# Editing an antibody against an SRPBCC domain

The target is an SRPBCC domain-containing protein from an Acidimicrobiales bacterium: MFDHPPVRTFRIFVDRINEWWDQRLHPEARTVLEAAPGGDFKQLWSSGGAFLATVAQVDAPYRLRLVGPLAIARPAHSVVEITFEPTPDGQGTVLVLHHECIGAVSPDTGATYERSWQDLIGRAFADRLRAG

The starting binder is an antibody Fv: VH: EVQLVESGGGLVQPGGSLRLSCAASGFTYNNSWTNWVRQAPGKGLEWVANINDGGSDIYYVDSVRGRFTISRDNAKNSLYLQMNSLRAEDTAVYYCARTSVEGFFGPDFNLAYWGQGTLVTVSS VL: DIQMTQSPSTLSASVGDRVTITCRASQSIFHFLAWYQQKPRKAPKLLIYKASTLQSGVPSRFSGSGSGTEFTLTISSLQPDDFATYYCQQVYEIPFTFGGGTKVEIK

The two are predicted to dock like this:
């Protein structure tokens, strides 16, 4: 739960993603999220990059849906649904993230994703949002 | 238990060569990076180079590019730093350090694990 | 290259004092900053990462703050074990440069 309304929470999430997304596949990586249908979610560096997902749906400022491999090197596919729900007083946001993955995944893949989402959303994003 | 042990340091003349080793144990090679960090006597820390676990990506600080080469032997869980054309300013304790594991989208590049270092002295 | 400037270079303090160490980056590194503690003839030890997140096993008297270009490490009540040299490091862009260090001394 965050202390800002959905429009500000969503804007920081999307527009400032490189300022708070701190799990990087490469030491030069910069994280890009183009919040439009067909937009890219990827990391780029001077010698290359990694595709993470495509934006399948965006209903700003309330919903973002991503589909793609999300850093799995084997045949796998994820859907990530992120909703930014207003609190009853309209001054806060409840961020809900659902992640489903199918394919060639290891037994501990789910736990590893959960730890990563907790670190990225529950810590890194939360800290960035508080800093204003 | 993650452990890093450096070896191969010693005394060498300017223009000479040394090969440092970093033996790693207690972890599985994954999406982590191993770094070399050096510290001249009485001075601060300087990042020197890094390599990913797969060996496909290697980076050096400008002052050592062309003179230092990282290689690895995955069968031995060992990393090597070949240092050529050594200069007096390369005199330092050389540390091997690794990022933590556990980020699915990669490490955050903080150096969570450190060896105890090996001294390289470049002197006539 | 991103230059990291630490101040002060040396700091004298007594047990129980509140100590503050500053690190400045030559360009924004957002929150991509780590703090390390190093004792004589020992390897550095990670204290804080992501500017403000305490590493596991580090006492709660240590805290970090800041973002962008200016960062602080604070020791709320200095203990005998805290007399050491402290380094910041940016981990935003290669080369991952360190600050010059701050030596915290008795008195």

The site centers on the target's loop from Trp21 to Pro27. Heavy-chain CDR-H3 lies between that loop and the helix bearing target Tyr113 and Trp117, while the light chain meets target Glu19, Asp22 and Arg24.

Every structure and binding outcome here is computed, and none is measured. Numbering is sequential along each chain, and residues without a heavy-chain or light-chain label belong to the target. Each mutant is built on and compared with the reference, the best design so far.

## Heavy-chain Gly103Asn / light-chain Phe30Glu

Predicted affinity after heavy-chain Gly103Asn and light-chain Phe30Glu is about unchanged. The asparagine packs against Gln23, which glycine only grazed, while the glutamate gives up phenylalanine's contact with Glu19. These effects may cancel, or both may be small. Neither edit is kept.

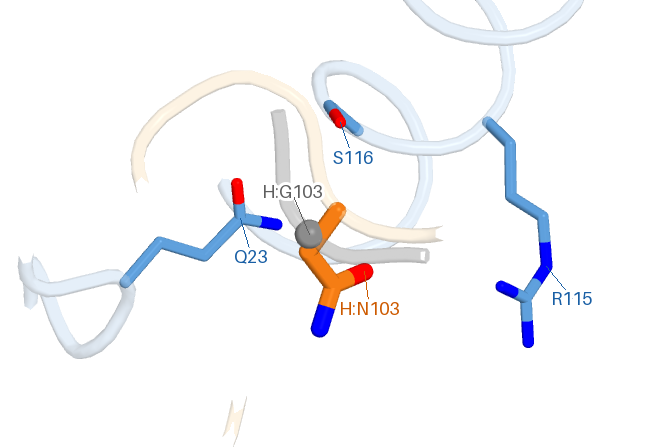
Heavy-chain Gly103Asn near Gln23, Arg115 and Ser116, with the old side chain gray, the new one orange and target residues blue. Dashes in these pictures mark polar contacts in a single prediction; the text goes by what most predictions agree on, which may be fewer bonds.

## Heavy-chain Phe104Pro / light-chain Phe30Tyr

When heavy-chain Phe104Pro and light-chain Phe30Tyr are introduced, the modelled complex is about as tight. Proline loses phenylalanine's backbone hydrogen bonds and its reach to Ala71 and Ile72, but rests on Thr112, Tyr113 and Ser116. Tyrosine retains the Glu19 contact. The reference stays, though its large heavy-chain ring looks dispensable.

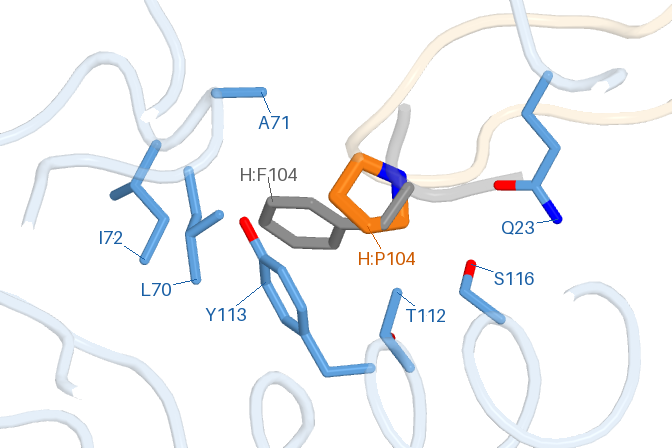
Heavy-chain Phe104Pro among Ala71, Ile72, Thr112, Tyr113 and Ser116.

## Heavy-chain Pro107Phe / light-chain Phe32Arg

There is reason to expect that heavy-chain Pro107Phe with light-chain Phe32Arg makes binding stronger. The heavy-chain position keeps its backbone hydrogen bond to Arg24. Where the light-chain ring simply packed on Asp22 and Arg24, arginine hydrogen-bonds to the backbone of Asn18 and Trp21 and forms a salt bridge with Asp22, as light-chain Lys50 loses its own.

Arginine's several hydrogen-bond donors plausibly suit this oxygen-rich patch despite nearby Arg24, though either edit could be responsible. Both enter the reference.

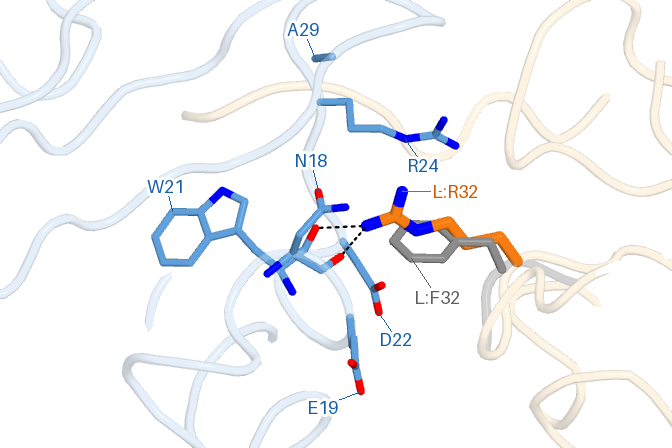
Light-chain Phe32Arg beside Asn18, Trp21, Asp22 and Arg24.

## Heavy-chain Asp57Ser / Phe104Pro

The heavy-chain Asp57Ser/Phe104Pro mutant shows better predicted binding. Serine, like aspartate before it, only brushes His26. Proline again trades wider contacts for a seat on Thr112, Tyr113 and Ser116, and heavy-chain Phe105 gains a backbone hydrogen bond with Gln43. Proline may stiffen the loop usefully, but its earlier pairing was neutral, so the cause is uncertain. Both edits carry forward.

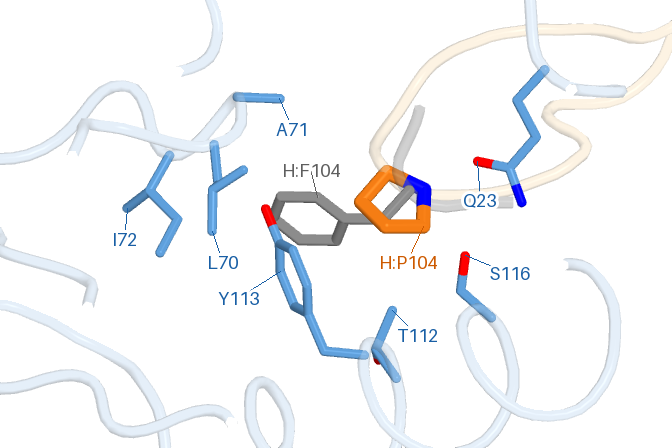
Heavy-chain Phe104Pro near Gln23, Thr112, Tyr113 and Ser116.

## Heavy-chain Gly106Trp / light-chain Val91Glu

Computed affinity after heavy-chain Gly106Trp and light-chain Val91Glu is sharply reduced. Glycine sat lightly against Gln23, Arg24 and Leu25. Tryptophan packs on Trp21 and Gln23, while heavy-chain Phe105 loses Trp21, suggesting crowding. The glutamate preserves valine's backbone bond to Arg24, though its charge could also cost something. Both are dropped.

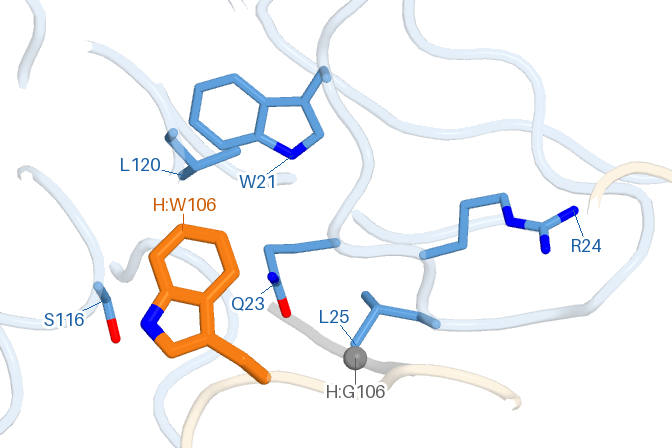
Heavy-chain Gly106Trp beside Trp21, Gln23, Arg24 and Leu25.

## Heavy-chain Phe105Tyr / Phe107Glu / light-chain His31Met

With heavy-chain Phe105Tyr/Phe107Glu and light-chain His31Met, the predicted complex is weaker. Tyrosine occupies phenylalanine's pocket but loses Ala71 and Trp117, perhaps because its hydroxyl fits the greasy lining poorly. Glutamate keeps the backbone bond to Arg24. Methionine abandons histidine's packing on Trp20 and hydrogen bond to Asp22. Any of the three could contribute, and none is kept.

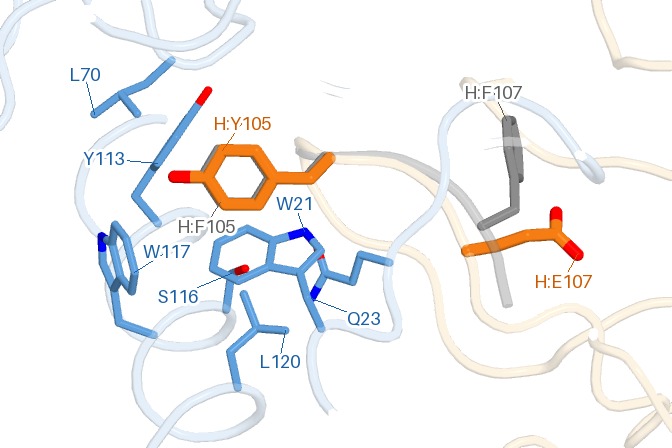
Heavy-chain Phe105Tyr/Phe107Glu with Trp21, Leu70, Tyr113, Trp117 and Leu120.

## Light-chain Phe30Tyr / Ile94Leu

Light-chain Phe30Tyr/Ile94Leu is expected to make binding neither stronger nor weaker. Tyrosine lies against Glu19 as phenylalanine did, and leucine keeps isoleucine's Pro27 contact while adding Glu28. These conservative swaps seem to do the same jobs, and the reference stands.

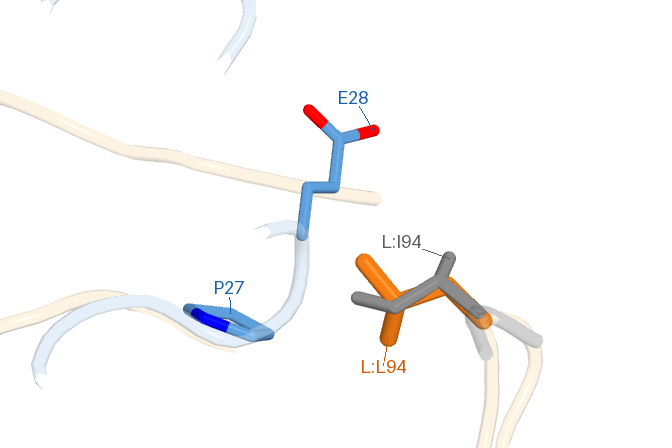
Light-chain Ile94Leu next to Pro27 and Glu28.

## Heavy-chain Glu102Val / Asp108Glu / light-chain Arg32Lys

The mutant with heavy-chain Glu102Val/Asp108Glu and light-chain Arg32Lys shows poorer predicted binding. Valine keeps the Gln23 contact and removes a negative charge near Asp119. However, the new glutamate loses aspartate's backbone bond to Arg24 and brings its charge close to Asp22 and Asp119.

Lysine bonds to Asp22 and the Glu19 backbone but lacks arginine's links to Asn18 and Trp21. Repulsion and those lost links are both plausible costs. All three are discarded.

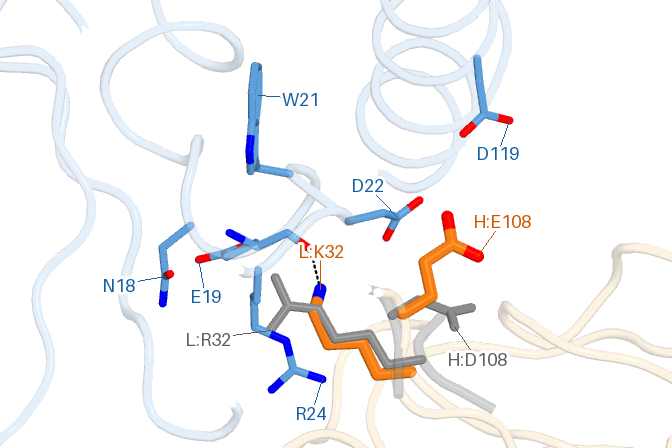
Light-chain Arg32Lys and heavy-chain Asp108Glu around Asn18, Trp21, Asp22 and Asp119.

## Heavy-chain Gly106Ser / light-chain Phe30Ile

Modelled affinity after heavy-chain Gly106Ser and light-chain Phe30Ile falls steeply. Serine only skims Gln23, isoleucine retains little of the Glu19 contact, and heavy-chain Pro104 slips from Thr112 toward Ile72. Since losing Glu19 was tolerated earlier, suspicion falls on the glycine's replacement: the loop may need a backbone shape that side chains disfavor. Neither edit stays.

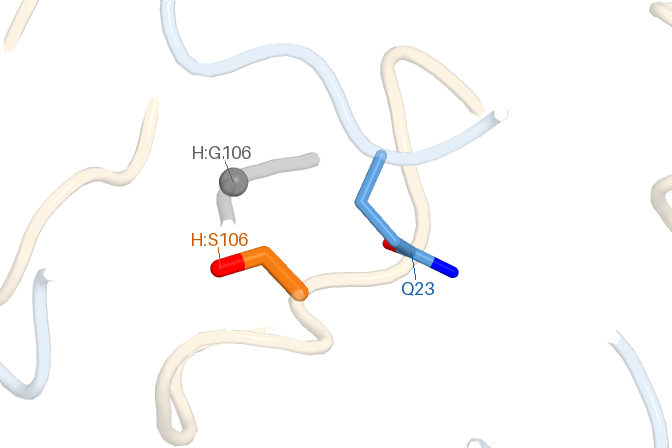
Heavy-chain Gly106Ser near Gln23, with the old binder laid onto the new pose.

## Heavy-chain Gly106Asp / Asp108Glu

When heavy-chain Gly106Asp/Asp108Glu is introduced, the predicted complex is far weaker, and the pair is dropped. No reliable pose emerges, so new contacts cannot explain the result. The original residues both lay by Arg24, and losing glycine while adding negative charge near Asp22 could unsettle that stretch.

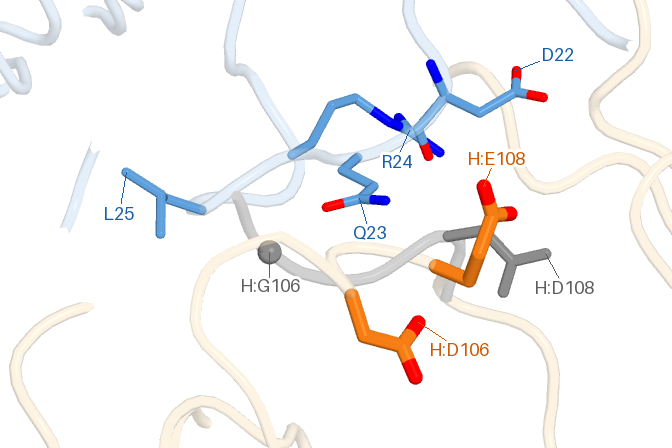
Heavy-chain Gly106Asp/Asp108Glu laid onto the reference pose beside Asp22, Gln23, Arg24 and Leu25.

## Heavy-chain Phe105Asn / light-chain Arg32Ser

There is reason to expect that heavy-chain Phe105Asn with light-chain Arg32Ser makes binding much weaker. Asparagine hydrogen-bonds to Ser116 but loses the ring's packing on Leu52, Leu70, Ala71 and Tyr113. Serine merely grazes Asp22, giving up arginine's bonds to the target backbone, and the pose shifts. Two likely anchors shrink together, so their costs cannot be separated. The reference holds.

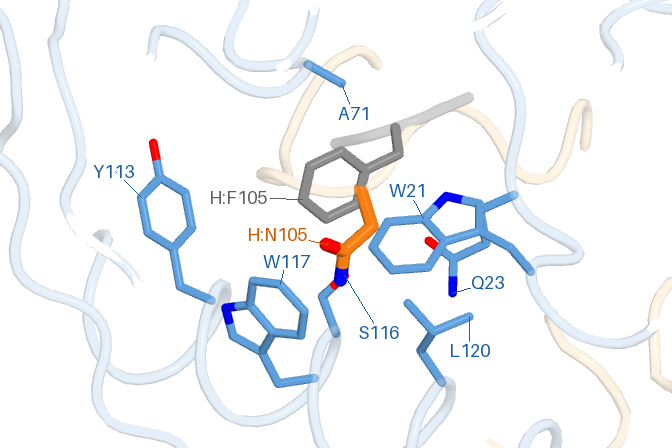
Heavy-chain Phe105Asn among Trp21, Tyr113, Ser116, Trp117 and Leu120.

## Heavy-chain Trp33Asn / Phe105Trp

The heavy-chain Trp33Asn/Phe105Trp mutant shows essentially unchanged predicted binding. Asparagine loses the packing on His26 and Pro27. The new tryptophan keeps much of phenylalanine's pocket and hydrogen-bonds to the Leu70 backbone, with a shift in pose. The pocket apparently accepts a larger aromatic, though a gain there could mask a loss elsewhere. Neither edit is adopted.

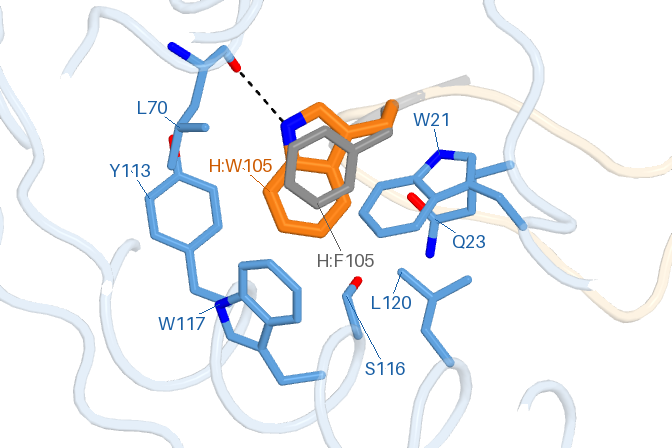
Heavy-chain Phe105Trp among Trp21, Leu70, Tyr113, Trp117 and Leu120.

## Heavy-chain Asp108Thr / light-chain Ile94Leu / Phe96Trp

Predicted affinity after heavy-chain Asp108Thr and light-chain Ile94Leu/Phe96Trp is improved. Threonine exchanges aspartate's backbone bond to Arg24 for packing on Asp22, removing a negative charge beside an acidic patch. Both light-chain positions still rest on Pro27, where tryptophan offers a broader face.

The leucine was neutral in its earlier pairing, which hints at the other two edits without isolating either. All three join the reference.

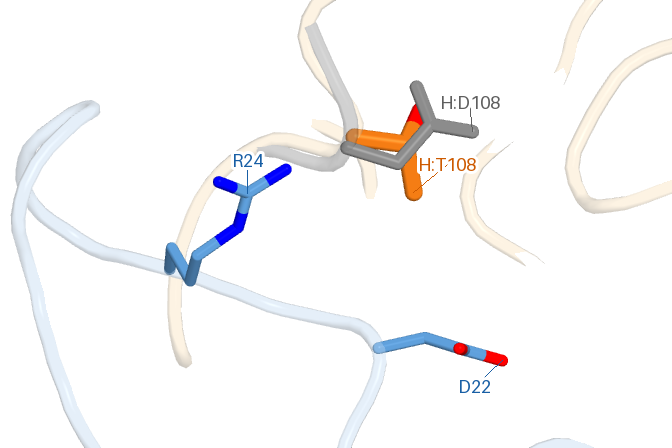
Heavy-chain Asp108Thr beside Asp22 and Arg24.

## Heavy-chain Phe109Arg / light-chain His31Met

With heavy-chain Phe109Arg and light-chain His31Met, the complex is predicted to be much weaker, and no dependable pose is found. Phenylalanine covered Arg24, His26 and Pro27, and histidine lay against Trp20. Placing a positive charge beside Arg24 may be costly, but the methionine also appeared in an earlier weakened mutant. Both are set aside.

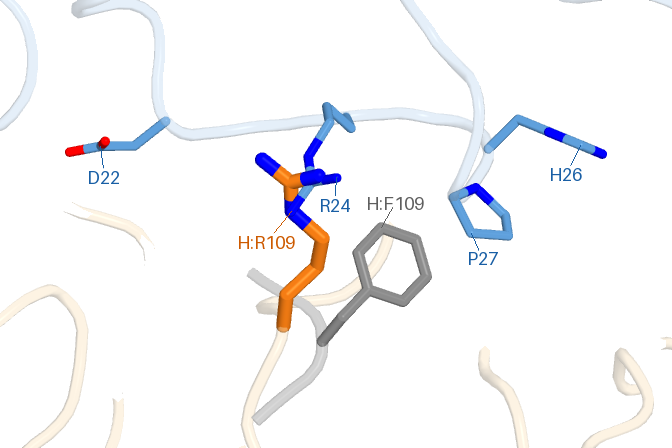
Heavy-chain Phe109Arg laid onto the reference pose near Arg24, His26 and Pro27.

## Heavy-chain Tyr59His / Gly103Pro / light-chain Phe30Leu

Heavy-chain Tyr59His/Gly103Pro with light-chain Phe30Leu is expected to weaken binding greatly. The shorter histidine loses tyrosine's hydrogen bond to His26 and its packing on His26 and Glu28. The new proline settles on Thr112, while heavy-chain Pro104 loses Thr112 and Ser116, suggesting that consecutive prolines distort the loop. Leucine keeps the Glu19 contact. The reference is retained.

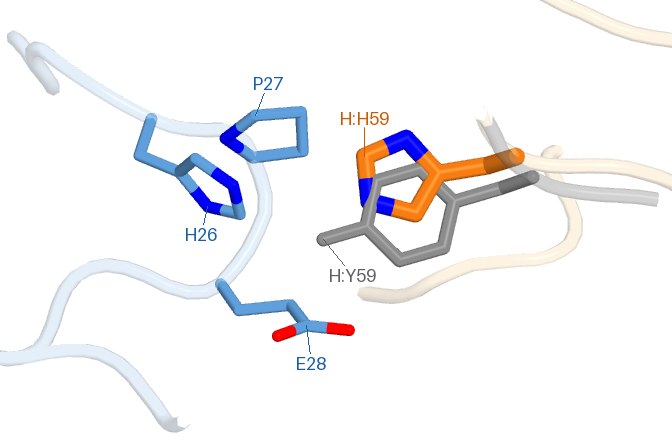
Heavy-chain Tyr59His facing His26, Pro27 and Glu28.

## Heavy-chain Gly106Thr / light-chain Ser52Thr

The mutant with heavy-chain Gly106Thr and light-chain Ser52Thr shows far poorer predicted binding. Both positions go from glancing contact to hydrogen bonding, with Gln23 and Arg123 respectively, yet heavy-chain Glu102 loses Gln23 and heavy-chain Pro104 loses Ser116. New bonds seemingly cannot offset a rearranged loop. Every mutant replacing this glycine fares badly, although each has a second edit. Neither edit is kept.

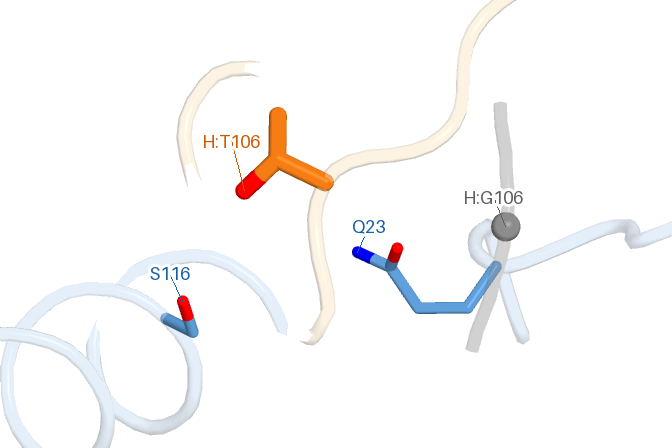
Heavy-chain Gly106Thr near Gln23 and Ser116, with the old binder laid onto the new pose.

## The final design

The best design combines heavy-chain Asp57Ser/Phe104Pro/Pro107Phe/Asp108Thr with light-chain Phe32Arg/Ile94Leu/Phe96Trp. It is predicted to bind far better than the start, through a confidently modelled interface.

Its sequence is: VH: EVQLVESGGGLVQPGGSLRLSCAASGFTYNNSWTNWVRQAPGKGLEWVANINDGGSSIYYVDSVRGRFTISRDNAKNSLYLQMNSLRAEDTAVYYCARTSVEGPFGFTFNLAYWGQGTLVTVSS VL: DIQMTQSPSTLSASVGDRVTITCRASQSIFHRLAWYQQKPRKAPKLLIYKASTLQSGVPSRFSGSGSGTEFTLTISSLQPDDFATYYCQQVYELPWTFGGGTKVEIK

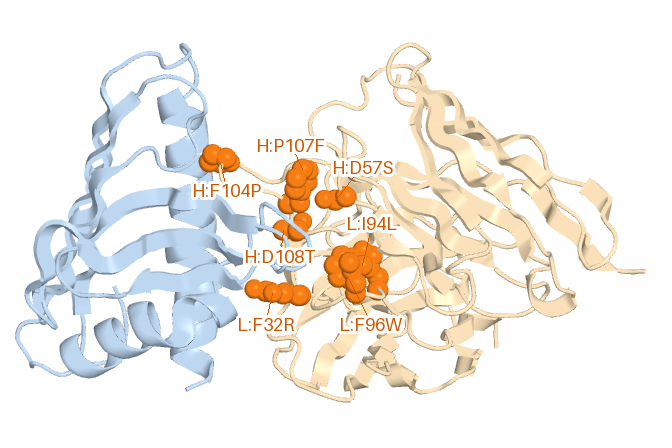
The final complex, with the target pale blue, the binder pale orange and side chains that differ from the start as orange spheres.

## What this target wants

The predictions favor an aromatic at heavy-chain 105, phenylalanine or possibly tryptophan, in the pocket lined by Trp21, Leu70, Tyr113, Trp117 and Leu120. They favor glycine at heavy-chain 106 and accept proline at heavy-chain 104.

Around Asp22, the preferred designs have arginine at light-chain 32, bonding to the target backbone, and neutral threonine at heavy-chain 108. His26 and Pro27 appear to suit aromatic and hydrophobic cover from heavy-chain Tyr59 and Phe109 and light-chain Leu94 and Trp96. Light-chain 30 looks more forgiving.

Although the edits are never tested singly, the predictions argue against any side chain at heavy-chain 106, a small polar residue in the aromatic pocket, glutamate at heavy-chain 108, and arginine at heavy-chain 109.